Target, a DUF3459 domain-containing protein from Lactobacillus delbrueckii: KSTRCYGKCSIYSCNWRIYYFYKKLIALRHQERILTDGSFELLDTADAVMAYHRENAEDKWLVVCNLTGEEQEVFLPDKVKEVLLANGPVPEDLSAAVLPAYVAFLCRVKK

Starting antibody Fv, with heavy (HC) and light (LC) chains each numbered sequentially: VH: EVQLLESGGGLVQPGGSLRLSCAASGFIFFLSGTSWVRQAPGKGLELVSDIDNYGDDVATYYSDSVKDRFTISRDDSKNTLYLQMNSLRAEDTAVYYCTVEQNFYISYWGQGTLVTVSS VL: DIQLTQSPSSLSASVGDRVTITCRASQSIDYDYGSYLHWYQQKPGKAPKLLIYRASNLKSGVPSRFSGSGSGTDFTLTISSLQPEDFATYYCQHYDDYPTTFGGGTKVEIK

All structures and outcomes here come from a prediction model, and none rests on a binding measurement.

## Candidate 1: LC Tyr98

The first swap puts glycine in place of LC Tyr98 in CDR-L3. The parent sequence, initially the starting design, has no reliable docking position, so the tyrosine's partners are unknown. Predicted affinity is about the same without the ring. The pose remains uncertain, and the swap is dropped.

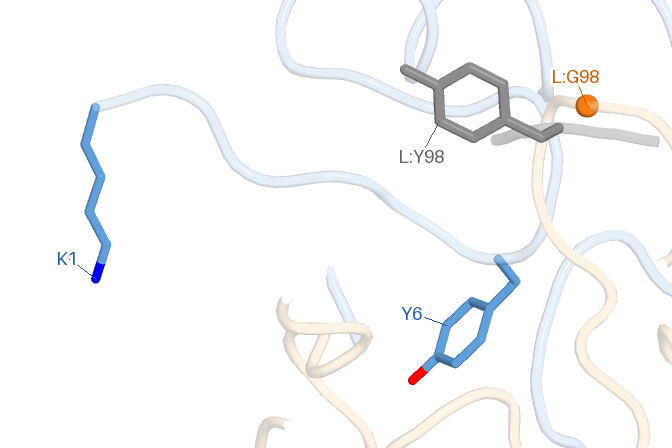
Glycine in place of LC Tyr98 near target Lys1 and Tyr6, with the old side chain gray, the new residue orange and the target blue. These views use one predicted model apiece and draw its polar contacts as dashes; the discussion ignores those that don't recur across predictions.

## Candidate 2: HC Ile28

Leucine goes in place of HC Ile28 in CDR-H1, moving a branch one carbon outward at a position with no assignable contacts. The swap is expected to hurt. With neither version placed reliably, no contact explains why, and isoleucine stays.

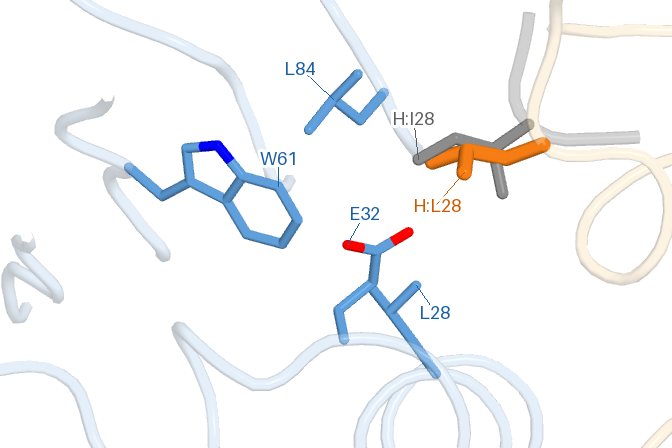
Leucine in place of HC Ile28, with target Leu28, Glu32, Trp61 and Leu84.

## Candidate 3: LC Asp97

Proline in place of LC Asp97, whose partners are also unknown, removes a charge and constrains the CDR-L3 backbone. The candidate is level with the parent sequence by the score. Its docking is still unresolved, and it is set aside.

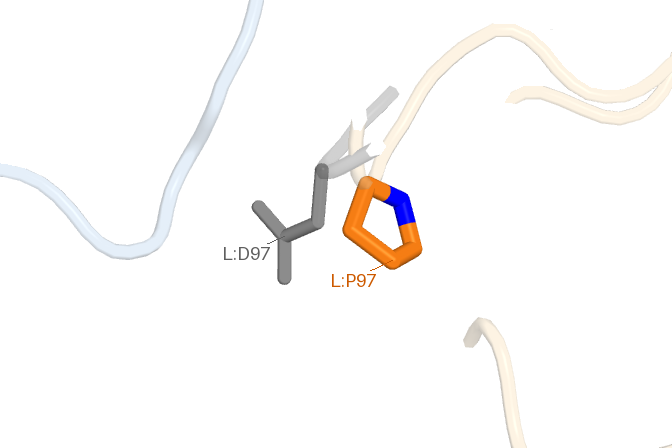
Proline in place of LC Asp97, with the old binder overlaid on the new pose and no target residue close enough to draw.

## Candidate 4: HC Ser32 and Glu101

Aspartate goes in place of both HC Ser32 in CDR-H1 and HC Glu101 in CDR-H3, neither of which has established contacts. Predicted affinity is lower. No dependable pose emerges and the two effects cannot be separated, so both swaps are discarded.

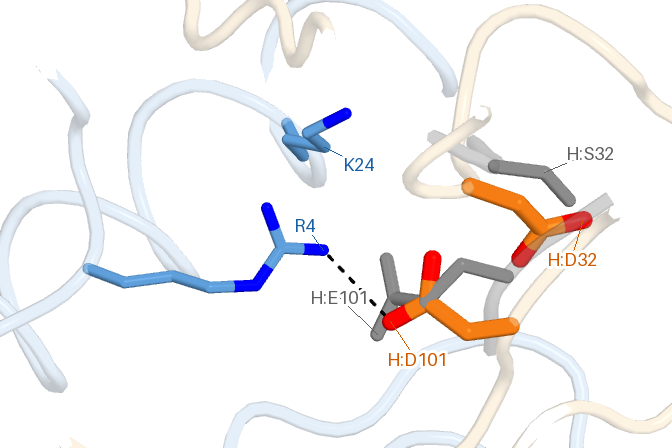
Aspartate in place of HC Ser32 and Glu101, with target Arg4 and Lys24.

## Candidate 5: HC Gly55

This candidate has aspartate in place of HC Gly55, a CDR-H2 residue with no known partner. It is inferior by the score, and glycine stays. The loop may need glycine's backbone freedom, although the still uncertain pose cannot confirm this.

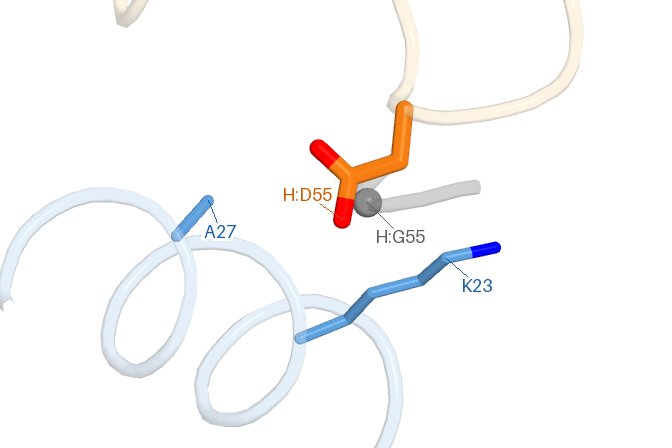
Aspartate in place of HC Gly55, with target Lys23 and Ala27.

## Candidate 6: HC Phe30

Valine goes in place of HC Phe30 in CDR-H1, whose ring has no contacts that can be trusted. The swap is expected to help, and this becomes the parent sequence.

The antibody now docks in a defined way. HC Val30 rests against target Leu28 and Gln31 and makes a backbone hydrogen bond to target Lys24. All three lie on a helix, which a compact side chain probably lets the loop approach more closely.

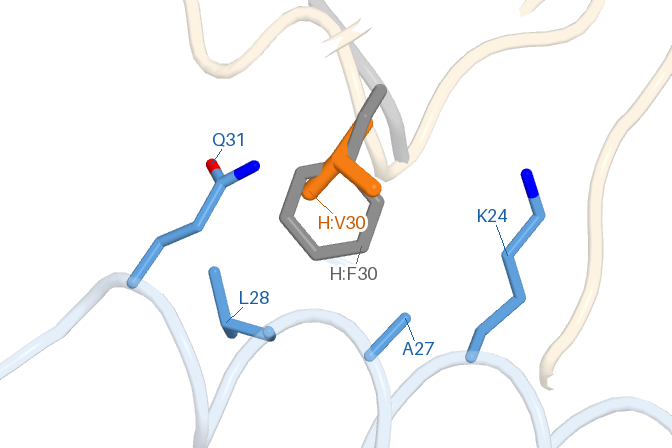
Valine in place of HC Phe30, with target Lys24, Ala27, Leu28 and Gln31.

## Candidate 7: HC Asp57

Glutamate in place of HC Asp57 lengthens a CDR-H2 side chain that forms a salt bridge with target Lys23. Predicted affinity hardly moves, and the swap is not adopted. The glutamate finds no lasting partner, which suggests that this bridge contributes little.

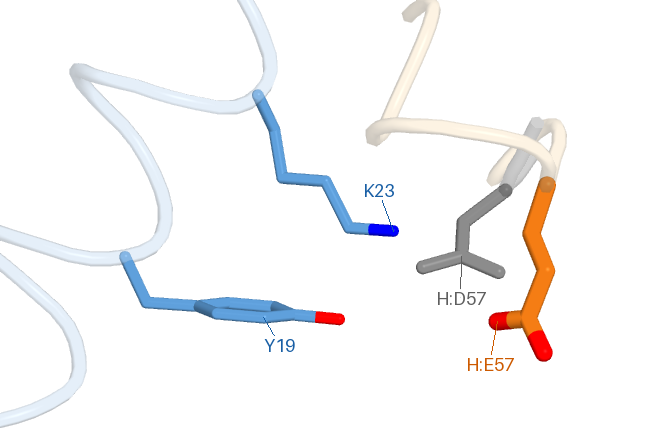
Glutamate in place of HC Asp57, with target Tyr19 and Lys23.

## Candidate 8: HC Ile28

Phenylalanine goes in place of HC Ile28, which now lies against target Leu28, Trp61 and Leu84. The candidate is superior by the score and takes over as the parent sequence.

The ring keeps those partners and also reaches target Glu32 and Arg108. A broad aromatic face seems to cover this largely hydrophobic patch, where helix meets strands, better than a branched chain does.

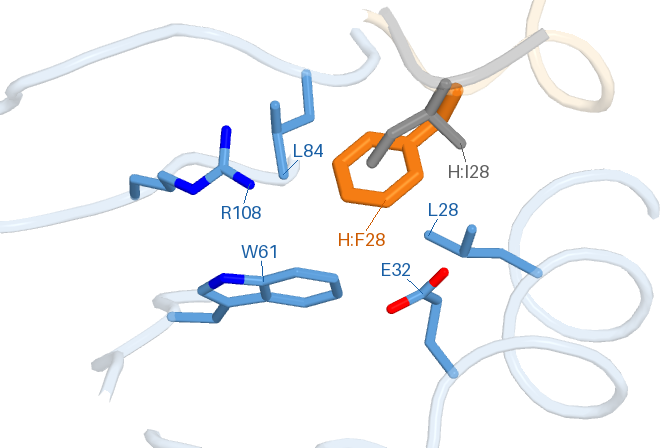
Phenylalanine in place of HC Ile28, with target Leu28, Glu32, Trp61, Leu84 and Arg108.

## Candidate 9: LC Asp32

Asparagine in place of LC Asp32 neutralizes a CDR-L1 residue that pairs with target Arg17. The swap is expected to make little difference, and aspartate stays. The amide leans on target Tyr12 instead, perhaps offsetting the lost salt bridge.

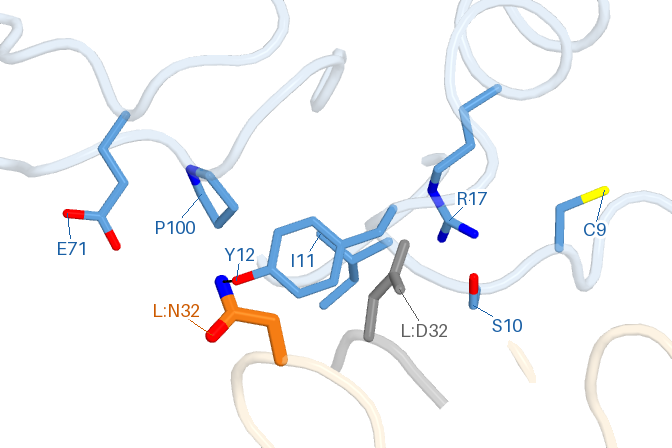
Asparagine in place of LC Asp32, with target residues including Ile11, Tyr12 and Arg17.

## Candidate 10: HC Ser32

Here glutamine goes in place of HC Ser32, which only grazes target Lys24. The score is essentially unchanged, so serine remains. Glutamine brushes target Lys24 and Leu84, while HC Asp50 loses its salt bridge with target Arg4. The added length apparently brings no net benefit.

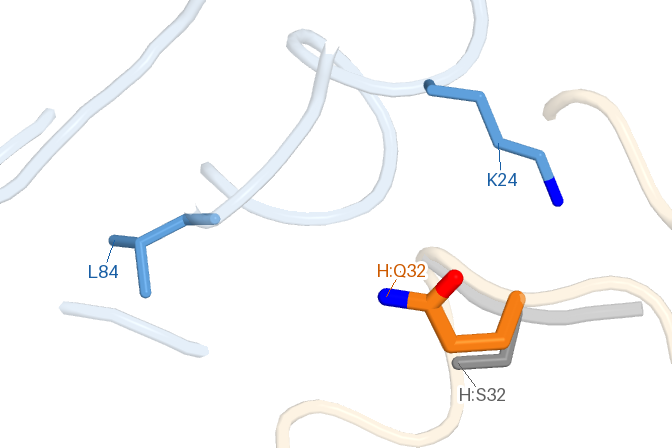
Glutamine in place of HC Ser32, with target Lys24 and Leu84.

## Candidate 11: HC Phe28

Leucine goes in place of HC Phe28, which spans target Leu28, Glu32, Trp61, Leu84 and Arg108. Predicted affinity is lower, and phenylalanine is retained.

Leucine no longer reaches target Trp61 or Arg108, and HC Tyr54 loses its packing against target Tyr19. Having also trailed isoleucine, leucine suggests that shape matters here as well as hydrophobicity. Both of the preferred residues touch target Trp61.

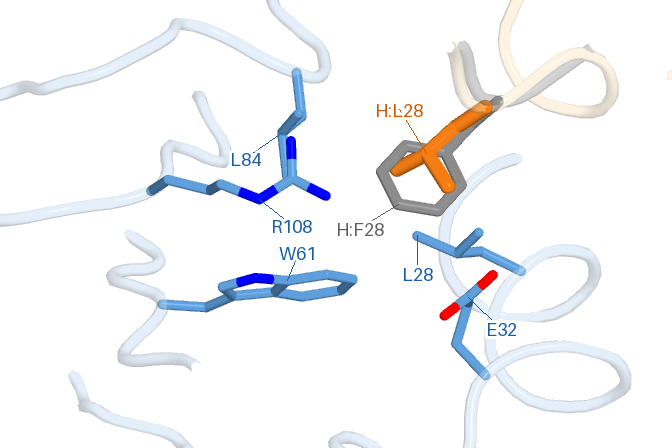
Leucine in place of HC Phe28, with target Leu28, Glu32, Trp61, Leu84 and Arg108.

## Candidate 12: HC Val30

This swap puts phenylalanine in place of HC Val30, which contacts target Leu28 and Gln31 and has a backbone hydrogen bond to target Lys24. It is expected to hurt badly, and valine stays.

The defined pose disappears, even with HC Phe28 present. The likely reason is crowding against the helix: a ring that suits one position can be too bulky just two residues away.

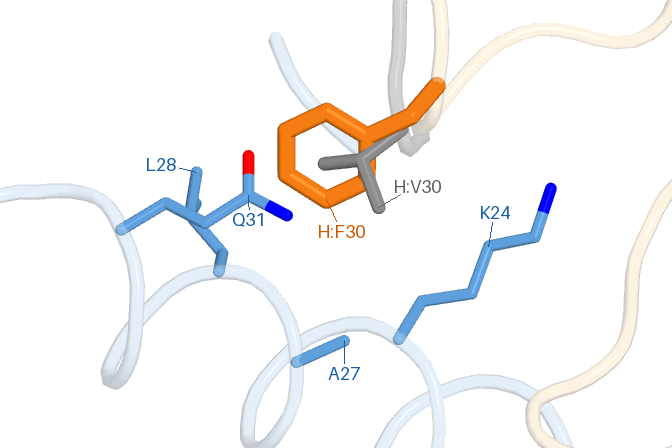
Phenylalanine in place of HC Val30, with target Lys24, Ala27, Leu28 and Gln31.

## Candidate 13: HC Phe28 and LC Tyr31

Threonine goes in place of HC Phe28, and arginine in place of LC Tyr31 in CDR-L1. The phenylalanine covers the patch around target Trp61, whereas the tyrosine just skims target Lys8. The candidate is far inferior by the score, and neither swap survives.

No reliable pose remains. A small polar residue may leave the hydrophobic patch uncovered, and arginine may be repelled by the lysine, but the loss cannot be assigned to either alone.

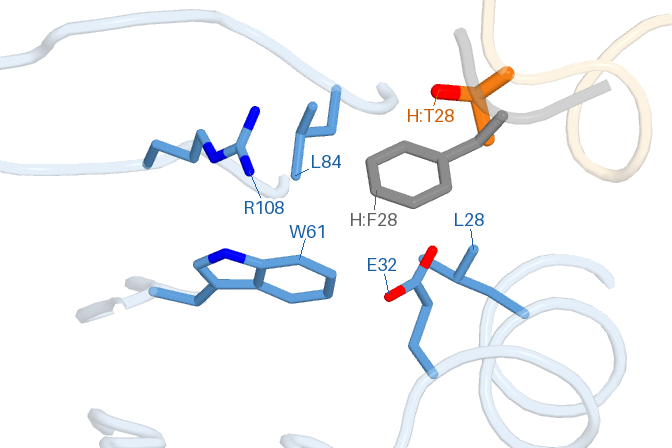
Threonine in place of HC Phe28, with target Leu28, Glu32, Trp61, Leu84 and Arg108.

## Candidate 14: LC Asp97

Tyrosine goes in place of LC Asp97, which sits against target Lys8. Predicted affinity is higher, making this the new parent sequence.

The tyrosine itself makes only glancing contact with target Trp16 and Arg17. However, that arginine gains a hydrogen bond from LC Tyr36 and a salt bridge from LC Asp96, while HC Phe28 slips away from target Arg108. The benefit may therefore be indirect, arising from a reseated light chain.

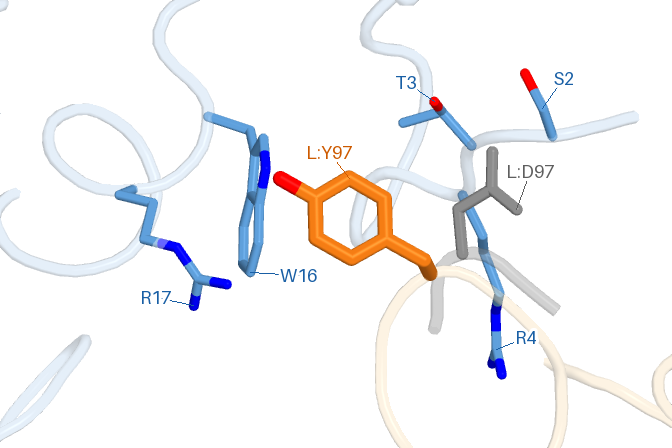
Tyrosine in place of LC Asp97, with the old binder overlaid on the new pose and target Ser2, Thr3, Arg4, Trp16 and Arg17 shown.

## Candidate 15: HC Ser32 and Asp57

This candidate carries tyrosine in place of HC Ser32 and glutamate in place of HC Asp57. In the current parent sequence, the serine has a backbone hydrogen bond to target Lys24, and the aspartate hydrogen-bonds to target Tyr19. Together the swaps are expected to help, and both are kept.

Glutamate preserves the bond to target Tyr19, while tyrosine only lightly meets target Lys24. In CDR-H3, HC Gln102 now packs against target Leu85 and hydrogen-bonds to the backbone of target Leu84 and Ala86. These gains may outweigh the lost contacts of HC Phe104 with target Asn87 and of LC Asp96 with target Arg17. Glutamate alone was neutral in an earlier background, but tyrosine is untested alone, so the credit goes to the pair.

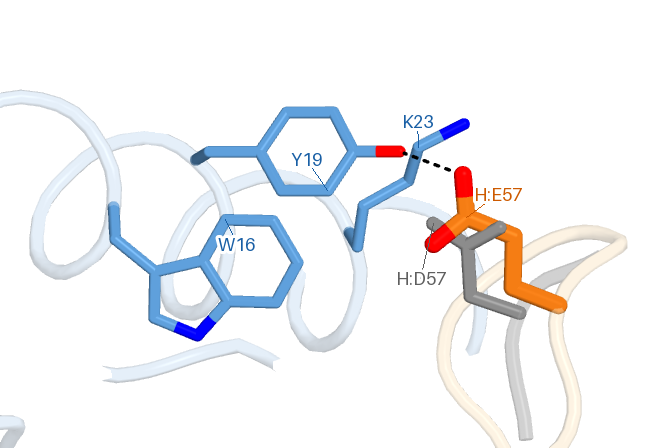
Glutamate in place of HC Asp57, with target Trp16, Tyr19 and Lys23.

## What the predictions favor

The best design overall is candidate 15: VH: EVQLLESGGGLVQPGGSLRLSCAASGFFFVLYGTSWVRQAPGKGLELVSDIDNYGDEVATYYSDSVKDRFTISRDDSKNTLYLQMNSLRAEDTAVYYCTVEQNFYISYWGQGTLVTVSS VL: DIQLTQSPSSLSASVGDRVTITCRASQSIDYDYGSYLHWYQQKPGKAPKLLIYRASNLKSGVPSRFSGSGSGTDFTLTISSLQPEDFATYYCQHYDYYPTTFGGGTKVEIK

It carries HC Phe28, Val30, Tyr32 and Glu57 with LC Tyr97, which now packs against and hydrogen-bonds to target Lys1. Its interface is modelled confidently, and its predicted affinity is far higher than at the start.

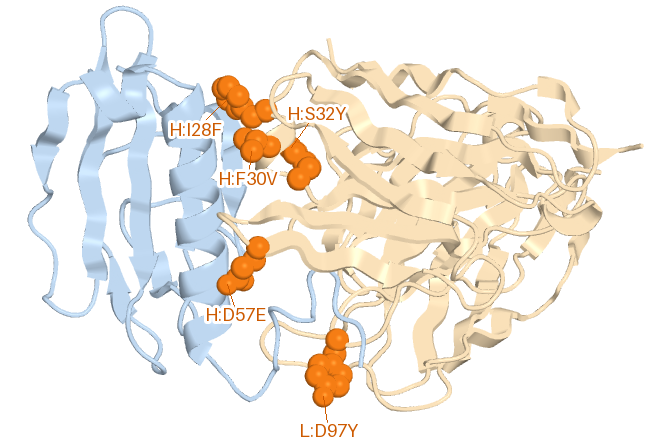
The final complex, with the target pale blue, the binder pale orange and side chains that differ from the start as orange spheres.

The clearest preferences lie in CDR-H1. The predictions favor an aromatic ring at HC 28, over target Leu28, Trp61 and Leu84, and a compact hydrophobic residue at HC 30, against the helix. They also favor tyrosine at LC 97 and the pairing of HC Tyr32 with Glu57.

Around these, the model matches acidic residues to basic ones: HC Asp50 to target Arg4, HC Asp52 to target Lys24, and LC Asp32 to target Arg17, though the last charge appears dispensable. HC Leu31 and Tyr54 and LC Tyr33 and Tyr95 supply packing, and HC Gln102 and Asn103 hydrogen-bond to the target backbone, but none of these six is tested by a swap.

The predictions argue most strongly against phenylalanine at HC 30 and against HC Thr28 combined with LC Arg31. They also disfavor leucine at HC 28 and, on the weaker evidence of uncertain poses, aspartate at HC 55 or at HC 32 and 101 together.